# Fitting a minibinder to a tail tubular protein

This site asks a binder to cover nonpolar side chains that lie among charged ones. Leucine, valine and aromatic rings sit close to arginine, lysine and glutamate, which are costly to bury without a partner. The target is the tail tubular protein of Planctomycetes bacterium RBG_16_43_13, or possibly one domain of it.

Target sequence: MDGYTLLRELRVLLGEPSSGSFLDDRTSYDCLYEAARELCQRTRALTATQAITTVAEQTTYNLNPDFLSLYLTDDENDFIIKYNDGSSNTFLRHRVYDAIVLSDNTTSQSVPDQFTLIDASGISQLTGTATTTAAASNGEATLTDTAASFTNVAAGDYVHNLTDGSHGVVVSKTSSTVLVCALFDGTNNDWTSADSYIITFNGRFALLLDPPPSTASHTITVQYIQMPTPVYSPYKAYRFAPDYKEALVYYAAFKYKYRDREPDFGDRLWKHFDARVRGITRDTRQAKVQGGYRVNFIKPANRSGTRR

The starting binder has 69 residues, forming two helices and a C-terminal tail.

Starting sequence: DYREEWYELFDELDEEFERQLEEFEEKYKDDDDEEEFDERYNRLYSRFFDYMFRELREFFRERGLDDDF

The two are predicted to dock like this:
Amino acid sequence: MDGYTLLRELRVLLGEPSSGSFLDDRTSYDCLYEAARELCQRTRALTATQAITTVAEQTTYNLNPDFLSLYLTDDENDFIIKYNDGSSNTFLRHRVYDAIVLSDNTTSQSVPDQFTLIDASGISQLTGTATTTAAASNGEATLTDTAASFTNVAAGDYVHNLTDGSHGVVVSKTSSTVLVCALFDGTNNDWTSADSYIITFNGRFALLLDPPPSTASHTITVQYIQMPTPVYSPYKAYRFAPDYKEALVYYAAFKYKYRDREPDFGDRLWKHFDARVRGITRDTRQAKVQGGYRVNFIKPANRSGTRR
Amino acid sequence: DYREEWYELFDELDEEFERQLEEFEEKYKDDDDEEEFDERYNRLYSRFFDYMFRELREFFRERGLDDDF
């Protein structure tokens, strides 16, 4: 599902031809990326595991920059977060921040048993200058800053070329000094040597553990839903199964109609998204059942005459 | 202005989908093969989306609107 096809389908679904329309390519890509993130959460289509090495008496641990949400099990309403002390695994129990503060266990225990998700502390922006001129190619331009450390930059972070007057997103990180960017609405939408930039982080999270671990070099294993790689050019593609195309387009259209102040039509588009996602999710669960075990089936509601 | 006509077309397509869904549920209401029901449901949805998309594209073609902007 490449950016070219998704933009065309989105414009057709919305009735928004390029002439005389407020829907530009940047807005279209933004709405589609919101759709991709929502789809990842609803379907758990992109999952990953992070292994975190503990530091003695450290309470907070940054999650990977591609973190979108914790993996929540269907059957148990539990997050899959484990603490390994070298011999056994313990599942950490989720608690809201206030419950952890009221427990007052911060220094009295040697093995964590609770966690919460918090905003990561630290720098929320990077600034610098490009060290290499790179023209745009296929809607993307490579930022190189040999003096930078892009270690904590992730795909989906915001980027502004202050010199060119363009803005957009980080598409991918090639290295600690090199980013692929999609830039819009500037003079050239590219990079010239000595161009000034700002990168603004888009969502960073950390685990707060209670009690803090007393021992270094234990392992916290976090299963989580990844942010998808953004598609902000015609030649890049989302890696979802083809069946998710309609879901992406419907949700993106719903987001645009809310921005366009037509929420009633937006709600109809969301209902199509929801119906499609439920259909794909049911089929996937049924396909995994083998050997006489099956998931509970819920048929769609049958409402003759009440839907119009 | 084409927008009122576009919304009317979308309404007709939604009504057609609801009719097809009702026919599907009536046809398979006594079928106890849950896996096959879900596969058929998913195919119905995919076919209808393709149909709807063709109708919406034709709407633009009939009016001389360029979808390559």
């Amino acid at each position: 599902m490449d950016g070219y096809t998704l933009l065309r389908e989105l414009r057709v679904l919305l009735g928004e031809p390029s002439s005389g329309s407020f829907l530009d390519d940047r807005t279209s890509y933004d709405c589609l990326y919101e759709a991709a993130r929502e789809l990842c959460q609803r379907t758990r289509a992109l999952t990953a595991t992070q292994a975190i090495t503990t530091v003695a008496e450290q309470t907070t641990y940054n999650l990977n920059p591609d973190f979108l949400s914790l993996y929540l099990t269907d059957d148990e309403n539990d997050f899959i977060i484990k603490y390994n002390d070298g011999s056994s695994n313990t599942f950490l129990r989720h608690r809201v921040y206030d419950a952890i503060v009221l427990s007052d266990n911060t220094t009295s225990q040697s093995v964590p048993d609770q966690f919460t998700l918090i905003d990561a502390s630290g720098i929320s922006q990077l600034t610098g200058t490009a060290t290499t001129t790179a023209a745009a190619s296929n809607g993307e331009a490579t930022l190189t800053d040999t003096a930078a450390s892009f270690t904590n930059v992730a795909a989906g972070d915001y980027v502004h070329n202050l010199t060119d007057g363009s803005h957009g997103v980080v598409v991918s990180k090639t290295s600690s000094t090199v980013l692929v960017c999609a830039l819009f609405d500037g003079t050239n939408n590219d990079w010239t040597s000595a161009d000034s930039y700002i990168i603004t982080f888009n969502g960073r999270f950390a685990l707060l553990l209670d009690p803090p671990p007393s021992t270094a070099s234990h392992t916290i294993t976090v299963q989580y839903i990844q942010m998808p790689t953004p598609v902000y050019s015609p030649y890049k593609a989302y890696r979802f199964a083809p069946d998710y195309k309609e879901a992406l387009v419907y949700y993106a259209a719903f987001k645009y109609k809310y921005r366009d102040r037509e929420p009633d039509f937006g709600d109809r588009l969301w209902k199509h998204f929801d119906a499609r996602v439920r259909g794909i999710t049911r089929d996937t669960r049924q396909a995994k059942v083998q050997g006489g075990y099956r998931v509970n089936f819920i048929k769609p509601a049958n409402r003759s005459g009440t839907r119009r | 202005d084409y927008r009122e006509e576009w919304y009317e077309l979308f309404d007709e397509l939604d009504e057609e989908f609801e009719r097809q869904l009702e026919e599907f549920e009536e046809k398979y209401k006594d079928d106890d093969d849950e896996e096959e029901f879900d596969e058929r449901y998913n195919r119905l949805y995919s076919r209808f989306f393709d149909y709807m998309f063709r109708e919406l594209r034709e709407f633009f073609r009939e009016r001389g609107l360029d979808d390559d902007f």

All structures and binding outcomes here are computed predictions, and none comes from an assay. Mutations always refer to the binder, and each round builds on the best design so far.

## Round 1

Carrying Glu22Tyr, Phe49Tyr, Leu56Asp and Asp66Trp, the binder is predicted to bind far worse than the starting design. The variant cannot be placed reliably, so only the old contacts offer clues. On binder helix 2, Phe49 lies against target Glu246 and Tyr250, and Leu56 covers target Val12 and Leu13. A carboxylate facing that nonpolar pair is a plausible liability.

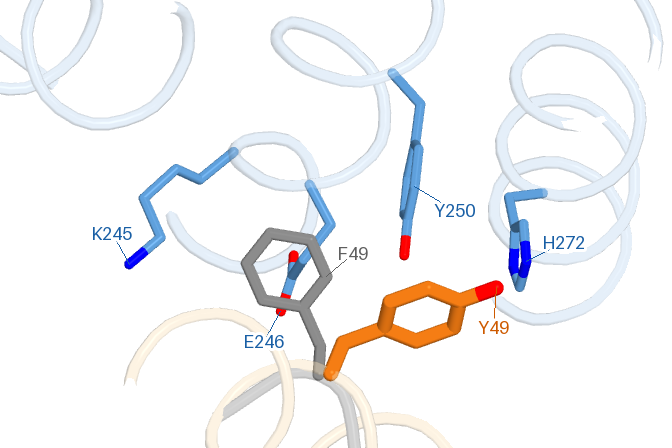
Phe49Tyr is laid onto the earlier pose, with the old side chain gray, the new one orange, and target Glu246, Tyr250 and His272 blue. These views use one predicted model apiece and draw its polar contacts as dashes; the text counts only contacts that most of the models share.

## Round 2

With Tyr7Arg, Glu18Tyr, Glu22Tyr and Asn42Lys, the binder is expected to bind less tightly. Its Arg7 trades hydrogen bonds to target Lys257 and Glu262 for a salt bridge to the latter, while Tyr18 gives up the bridge to target Arg307. Binder Lys42 sits beside target Arg276, and the pose moves. Added positive charge may suit this basic surface poorly.

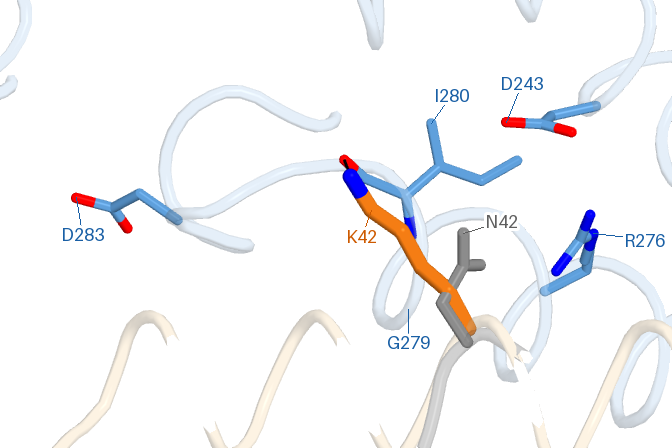
Asn42Lys is shown with target Arg276, Gly279 and Ile280.

## Round 3

Against the target, the variant with Arg3Gln, Glu39Leu, Leu56Val and Leu65Lys is predicted to perform far worse than the starting design. No trustworthy pose emerges. Binder Gln3 cannot reproduce arginine's salt bridge to target Glu16, and Val56 has less reach toward target Val12 and Leu13. Either change could contribute.

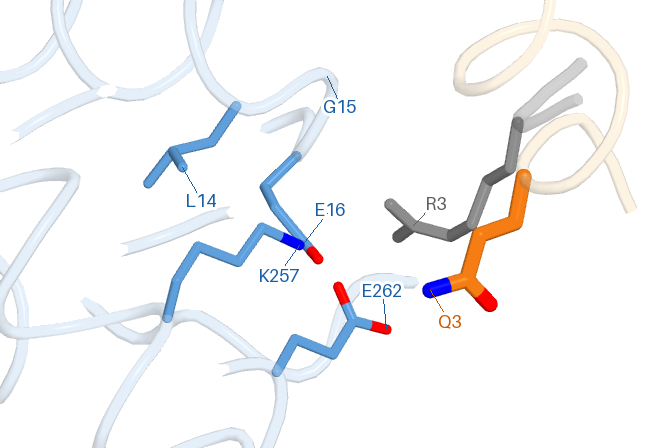
Arg3Gln is shown with target Gly15, Glu16 and Lys257.

## Round 4

Carrying Tyr7Trp, Glu22Asp, Glu34Arg and Glu39Arg, the binder is modelled as binding worse than the starting design. Its Trp7 still meets target Phe265 but lacks tyrosine's hydrogen bonds, and Arg34 brings a positive charge near target Arg282. Repulsion is one possible cause, though no mutation is tested alone.

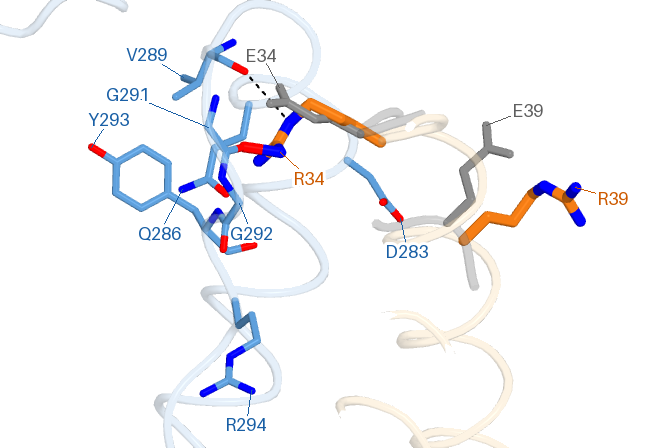
Glu34Arg and Glu39Arg are shown with target Asp283, Gln286 and Arg294.

## Round 5

With Tyr7Phe, Glu34Asp, Phe60Tyr and Phe69Trp, the binder is expected to bind much less tightly, so the starting design stays. Binder position 7 loses its hydrogen-bonding hydroxyl, while larger side chains replace Phe60, against target Val12 and Gly15, and Phe69, against target Pro17. Without a dependable pose, the cause remains unclear.

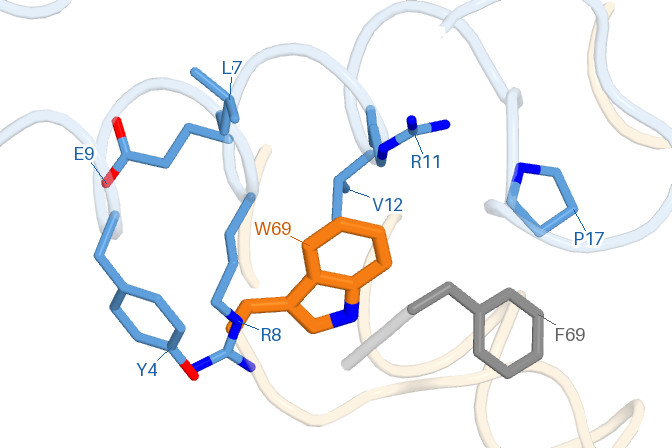
Phe69Trp is laid onto the earlier pose, with target Arg8, Arg11, Val12 and Pro17.

## Round 6

Against the target, the Asp67Thr variant is predicted to perform better, and it becomes the best design so far. In the binder's tail, Asp67 has no stable contact, whereas Thr67 rests against target Arg8 and hydrogen-bonds through its backbone to target Ser18. The pose adjusts: binder Phe60 gains target Arg11, Glu16 and Pro17, while binder Phe69 leaves that proline. The gain belongs to this one mutation, perhaps because a neutral side chain lets the tail settle.

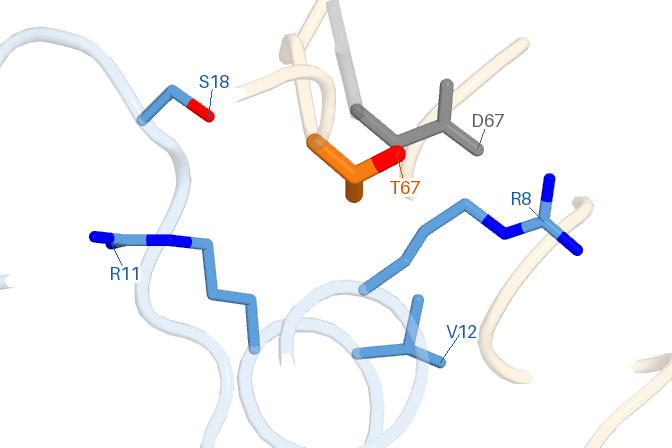
Asp67Thr is shown with target Arg8, Arg11, Val12 and Ser18.

## Round 7

Carrying Glu22Asp, Phe37Tyr, Tyr45Leu and Asp68Gly, the binder is predicted to bind better than the best design so far, and all four are kept. In a shifted pose, its Asp22 and Glu18 form salt bridges with target Arg308, and Tyr37 lies against target Arg307. Binder Leu45 retains contact with target Arg276, and Gly68 keeps a backbone hydrogen bond to target Ser18. Closer engagement of the target's C-terminal arginines may explain the shared gain.

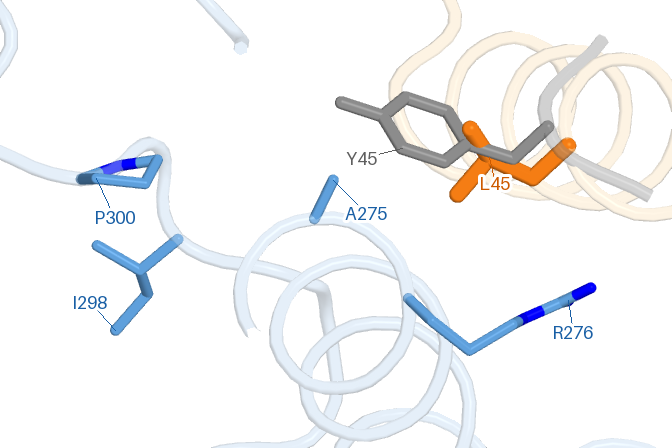
Tyr45Leu is shown with target Ala275 and Arg276.

## Round 8

With Trp6Met, Phe49Thr, Asp66Thr and Thr67Glu, the binder is expected to bind far less tightly. Its Met6 loses tryptophan's contacts with target Leu13 and Phe265 and the hydrogen bond to target Val12. Binder Thr49 hydrogen-bonds to target Tyr250 but no longer reaches target His272 or Arg276, and both mutated tail residues disengage. Lost aromatic surface and a looser tail probably both matter.

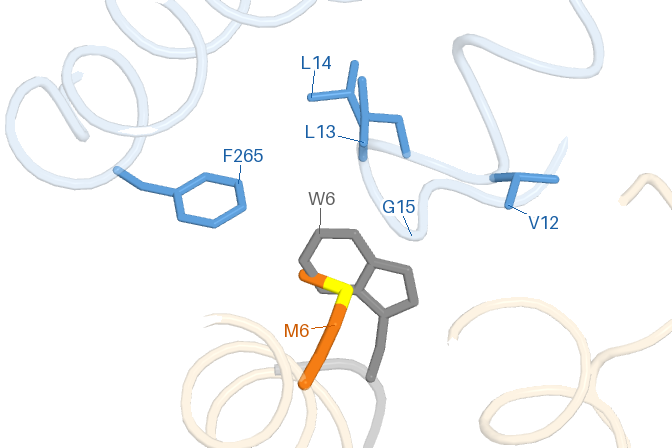
Trp6Met is shown with target Val12, Leu13, Leu14, Gly15 and Phe265.

## Round 9

Against the target, the Glu34Asp variant is predicted to perform on par with the best design so far, and it is not kept. Binder Glu34, on helix 2, only grazes the target, while Asp34 forms a salt bridge with target Lys299. The new pair brings no evident benefit, possibly because water competes for both charges.

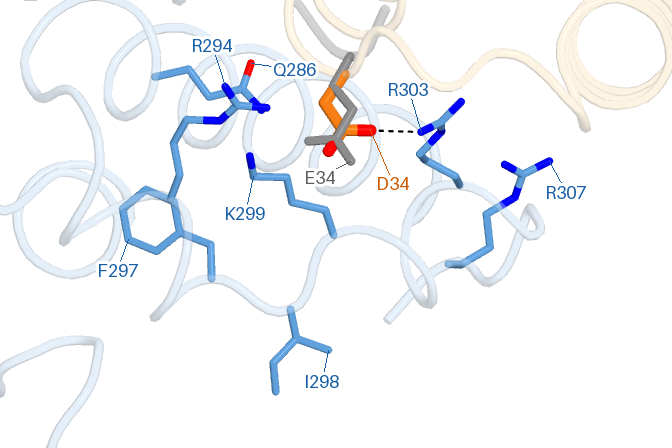
Glu34Asp is shown with target Gln286, Lys299 and Arg307.

## Round 10

Carrying Phe10Glu, the binder is predicted to bind far worse than the best design so far. Its Phe10, on helix 1, nestles against target Phe265, Arg268 and Leu269, of which glutamate keeps only Phe265. Packing also thins at binder Tyr7, Leu45 and Met52. This isolated mutation suggests that the position needs nonpolar bulk, even with a target arginine close by.

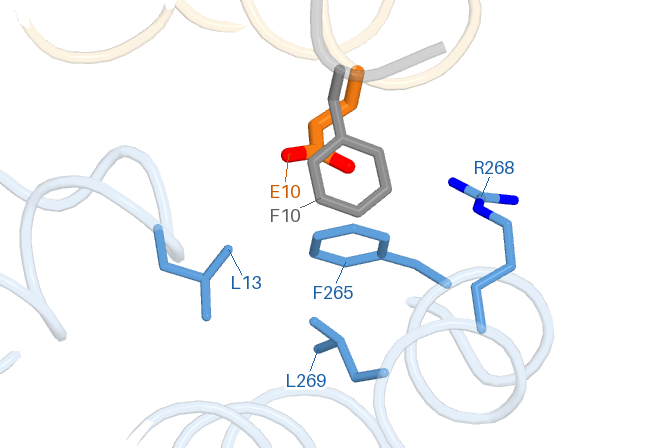
Phe10Glu is shown with target Phe265, Arg268 and Leu269.

## Round 11

With Asp11Glu, Leu21Phe, Phe60Tyr and Leu65Arg, the binder is expected to bind less tightly. Its Glu11 preserves the salt bridge to target Arg268, but Phe21 loses target Arg308 and Arg65 only brushes target Pro17. Binder Tyr60 hydrogen-bonds to the backbone of target Val12 and Gly15, which apparently does not offset the losses.

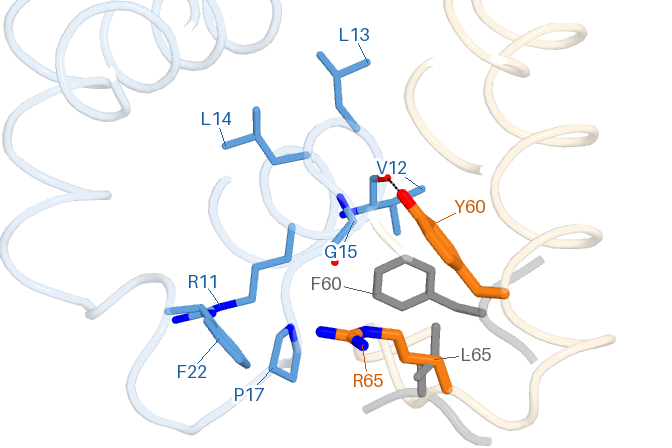
Phe60Tyr and Leu65Arg are shown with target Val12, Gly15 and Pro17.

## Round 12

Against the target, the variant with Tyr2Leu, Glu22's successor Asp22 changed to threonine (Asp22Thr), Tyr28Phe and Phe60Leu is predicted to perform worse than the best design so far. Binder Leu2 loses target Pro17, Thr22 loses the salt bridge to target Arg308, and Leu60 hardly reaches target Val12 and Gly15. Binder position 28 stays off the interface. The cost cannot be assigned to any one loss.

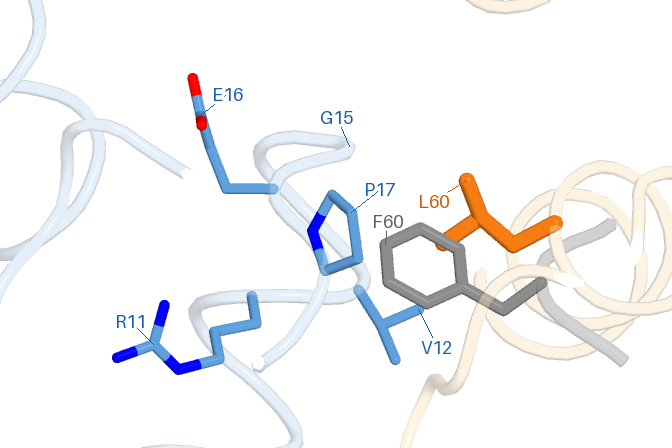
Phe60Leu is shown with target Val12, Gly15 and Pro17.

## Round 13

Carrying Phe10Tyr, Asp32Leu, Asn42Leu and Asp66Pro, the binder is modelled as binding far worse than the best design so far. Its Tyr10 loses target Leu269, consistent with a poor fit for polar groups there. Binder Leu42 forfeits asparagine's hydrogen bonds to target Arg276, Gly279 and Ile280, and Pro66 keeps only part of the bonding to target Ser18. Each could contribute.

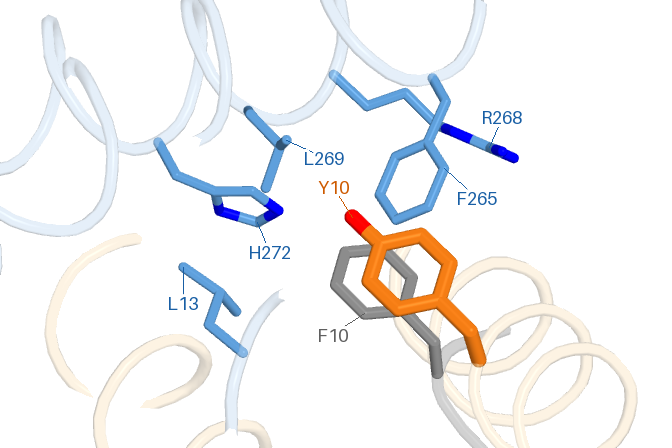
Phe10Tyr is shown with target Phe265, Arg268 and Leu269.

## Round 14

With Tyr7Trp, Glu18Asp, Phe49Trp and Phe60Leu, the binder is expected to bind more tightly, and all four are carried forward. Its Trp49 lies across target Glu246, Val249 and Tyr250, Trp7 meets target Lys257 and Phe265, and Asp18 keeps a salt bridge to target Lys271. Binder Leu60 again makes little contact. Tyr7Trp and Phe60Leu also appear in earlier losing variants, so Trp49 is a tempting explanation, but nothing isolates it.

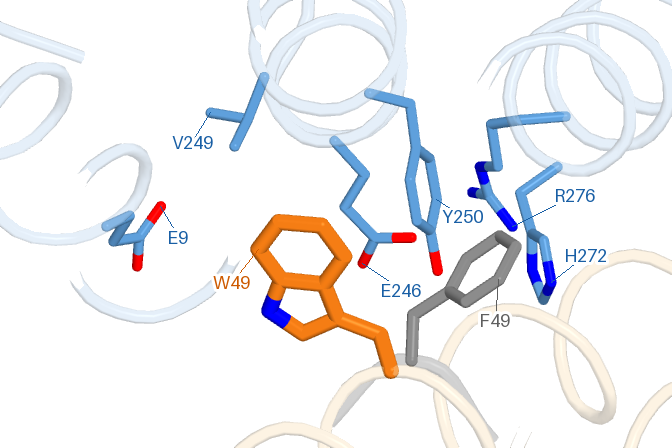
Phe49Trp is shown with target Glu246, Val249 and Tyr250.

## Round 15

Against the target, the variant with Phe10Ile, Phe48Val, Leu56Arg and Arg57Lys is predicted to perform far worse than the best design so far. Binder Ile10 loses target Leu269 and only skims target Arg268, suggesting that shape matters as well as hydrophobicity. Binder Val48 loses target His272, and Lys57 scarcely meets target Val12. Binder Arg56 gains a hydrogen bond but places a charge against target Val12 and Leu13.

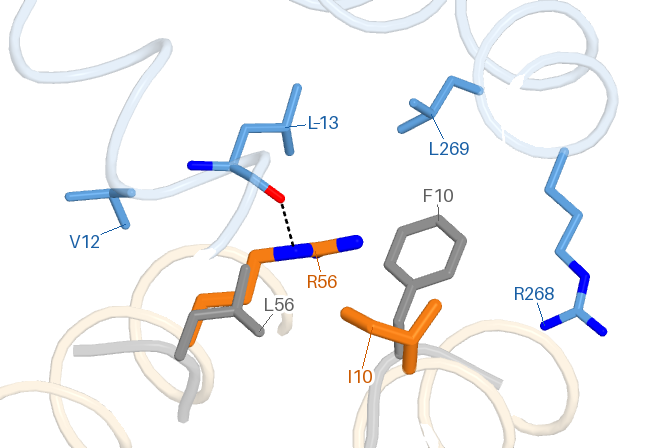
Leu56Arg and Phe10Ile are shown with target Val12, Leu13, Arg268 and Leu269.

## The resulting design

The best design overall comes from round 14 and includes the mutations of rounds 6 and 7. It is predicted to bind far better than the start, with a confidently modelled interface.

Final sequence: DYREEWWELFDELDEEFDRQLDEFEEKYKDDDDEEEYDERYNRLLSRFWDYMFRELREFLRERGLDTGF

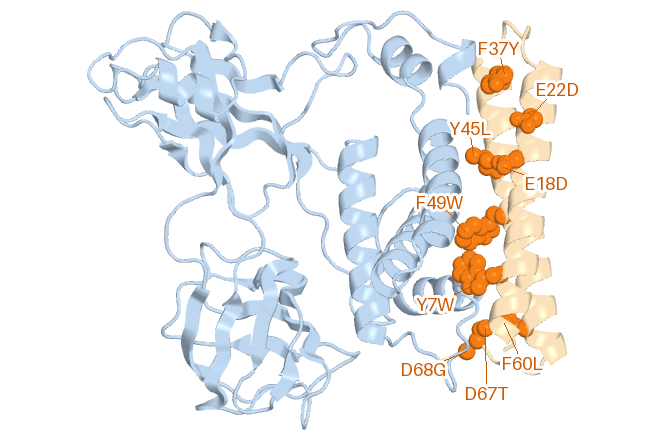
The whole final complex shows the target in pale blue, the binder in pale orange, and side chains that differ from the start as orange spheres.

## What this target wants

The predictions favor a core of large nonpolar side chains. The clearest case is binder Phe10, against target Arg268 and Leu269. Binder Trp6, Met52, Phe53 and Leu56 gather around target Leu13, Trp7 covers target Phe265, and Trp49 covers target Val249 and Tyr250.

Around that core, the models favor acids at binder positions 11, 14, 18, 22 and 38, facing target Arg268, Lys271, Arg282 and Arg308. They also retain binder Arg3 opposite target Glu16 and the hydrogen-bonding Asn42 beside target Gly279. In the binder's tail, they prefer threonine to aspartate at 67, with the neighboring backbone bonded to target Ser18.

The predictions argue against replacing binder Phe10 or Leu56, shrinking the rings at 6 and 49, or adding positive charge near target arginines. Apart from Phe10Glu, these warnings rest on combined mutations and are less certain. An extra peripheral salt bridge need not improve predicted binding.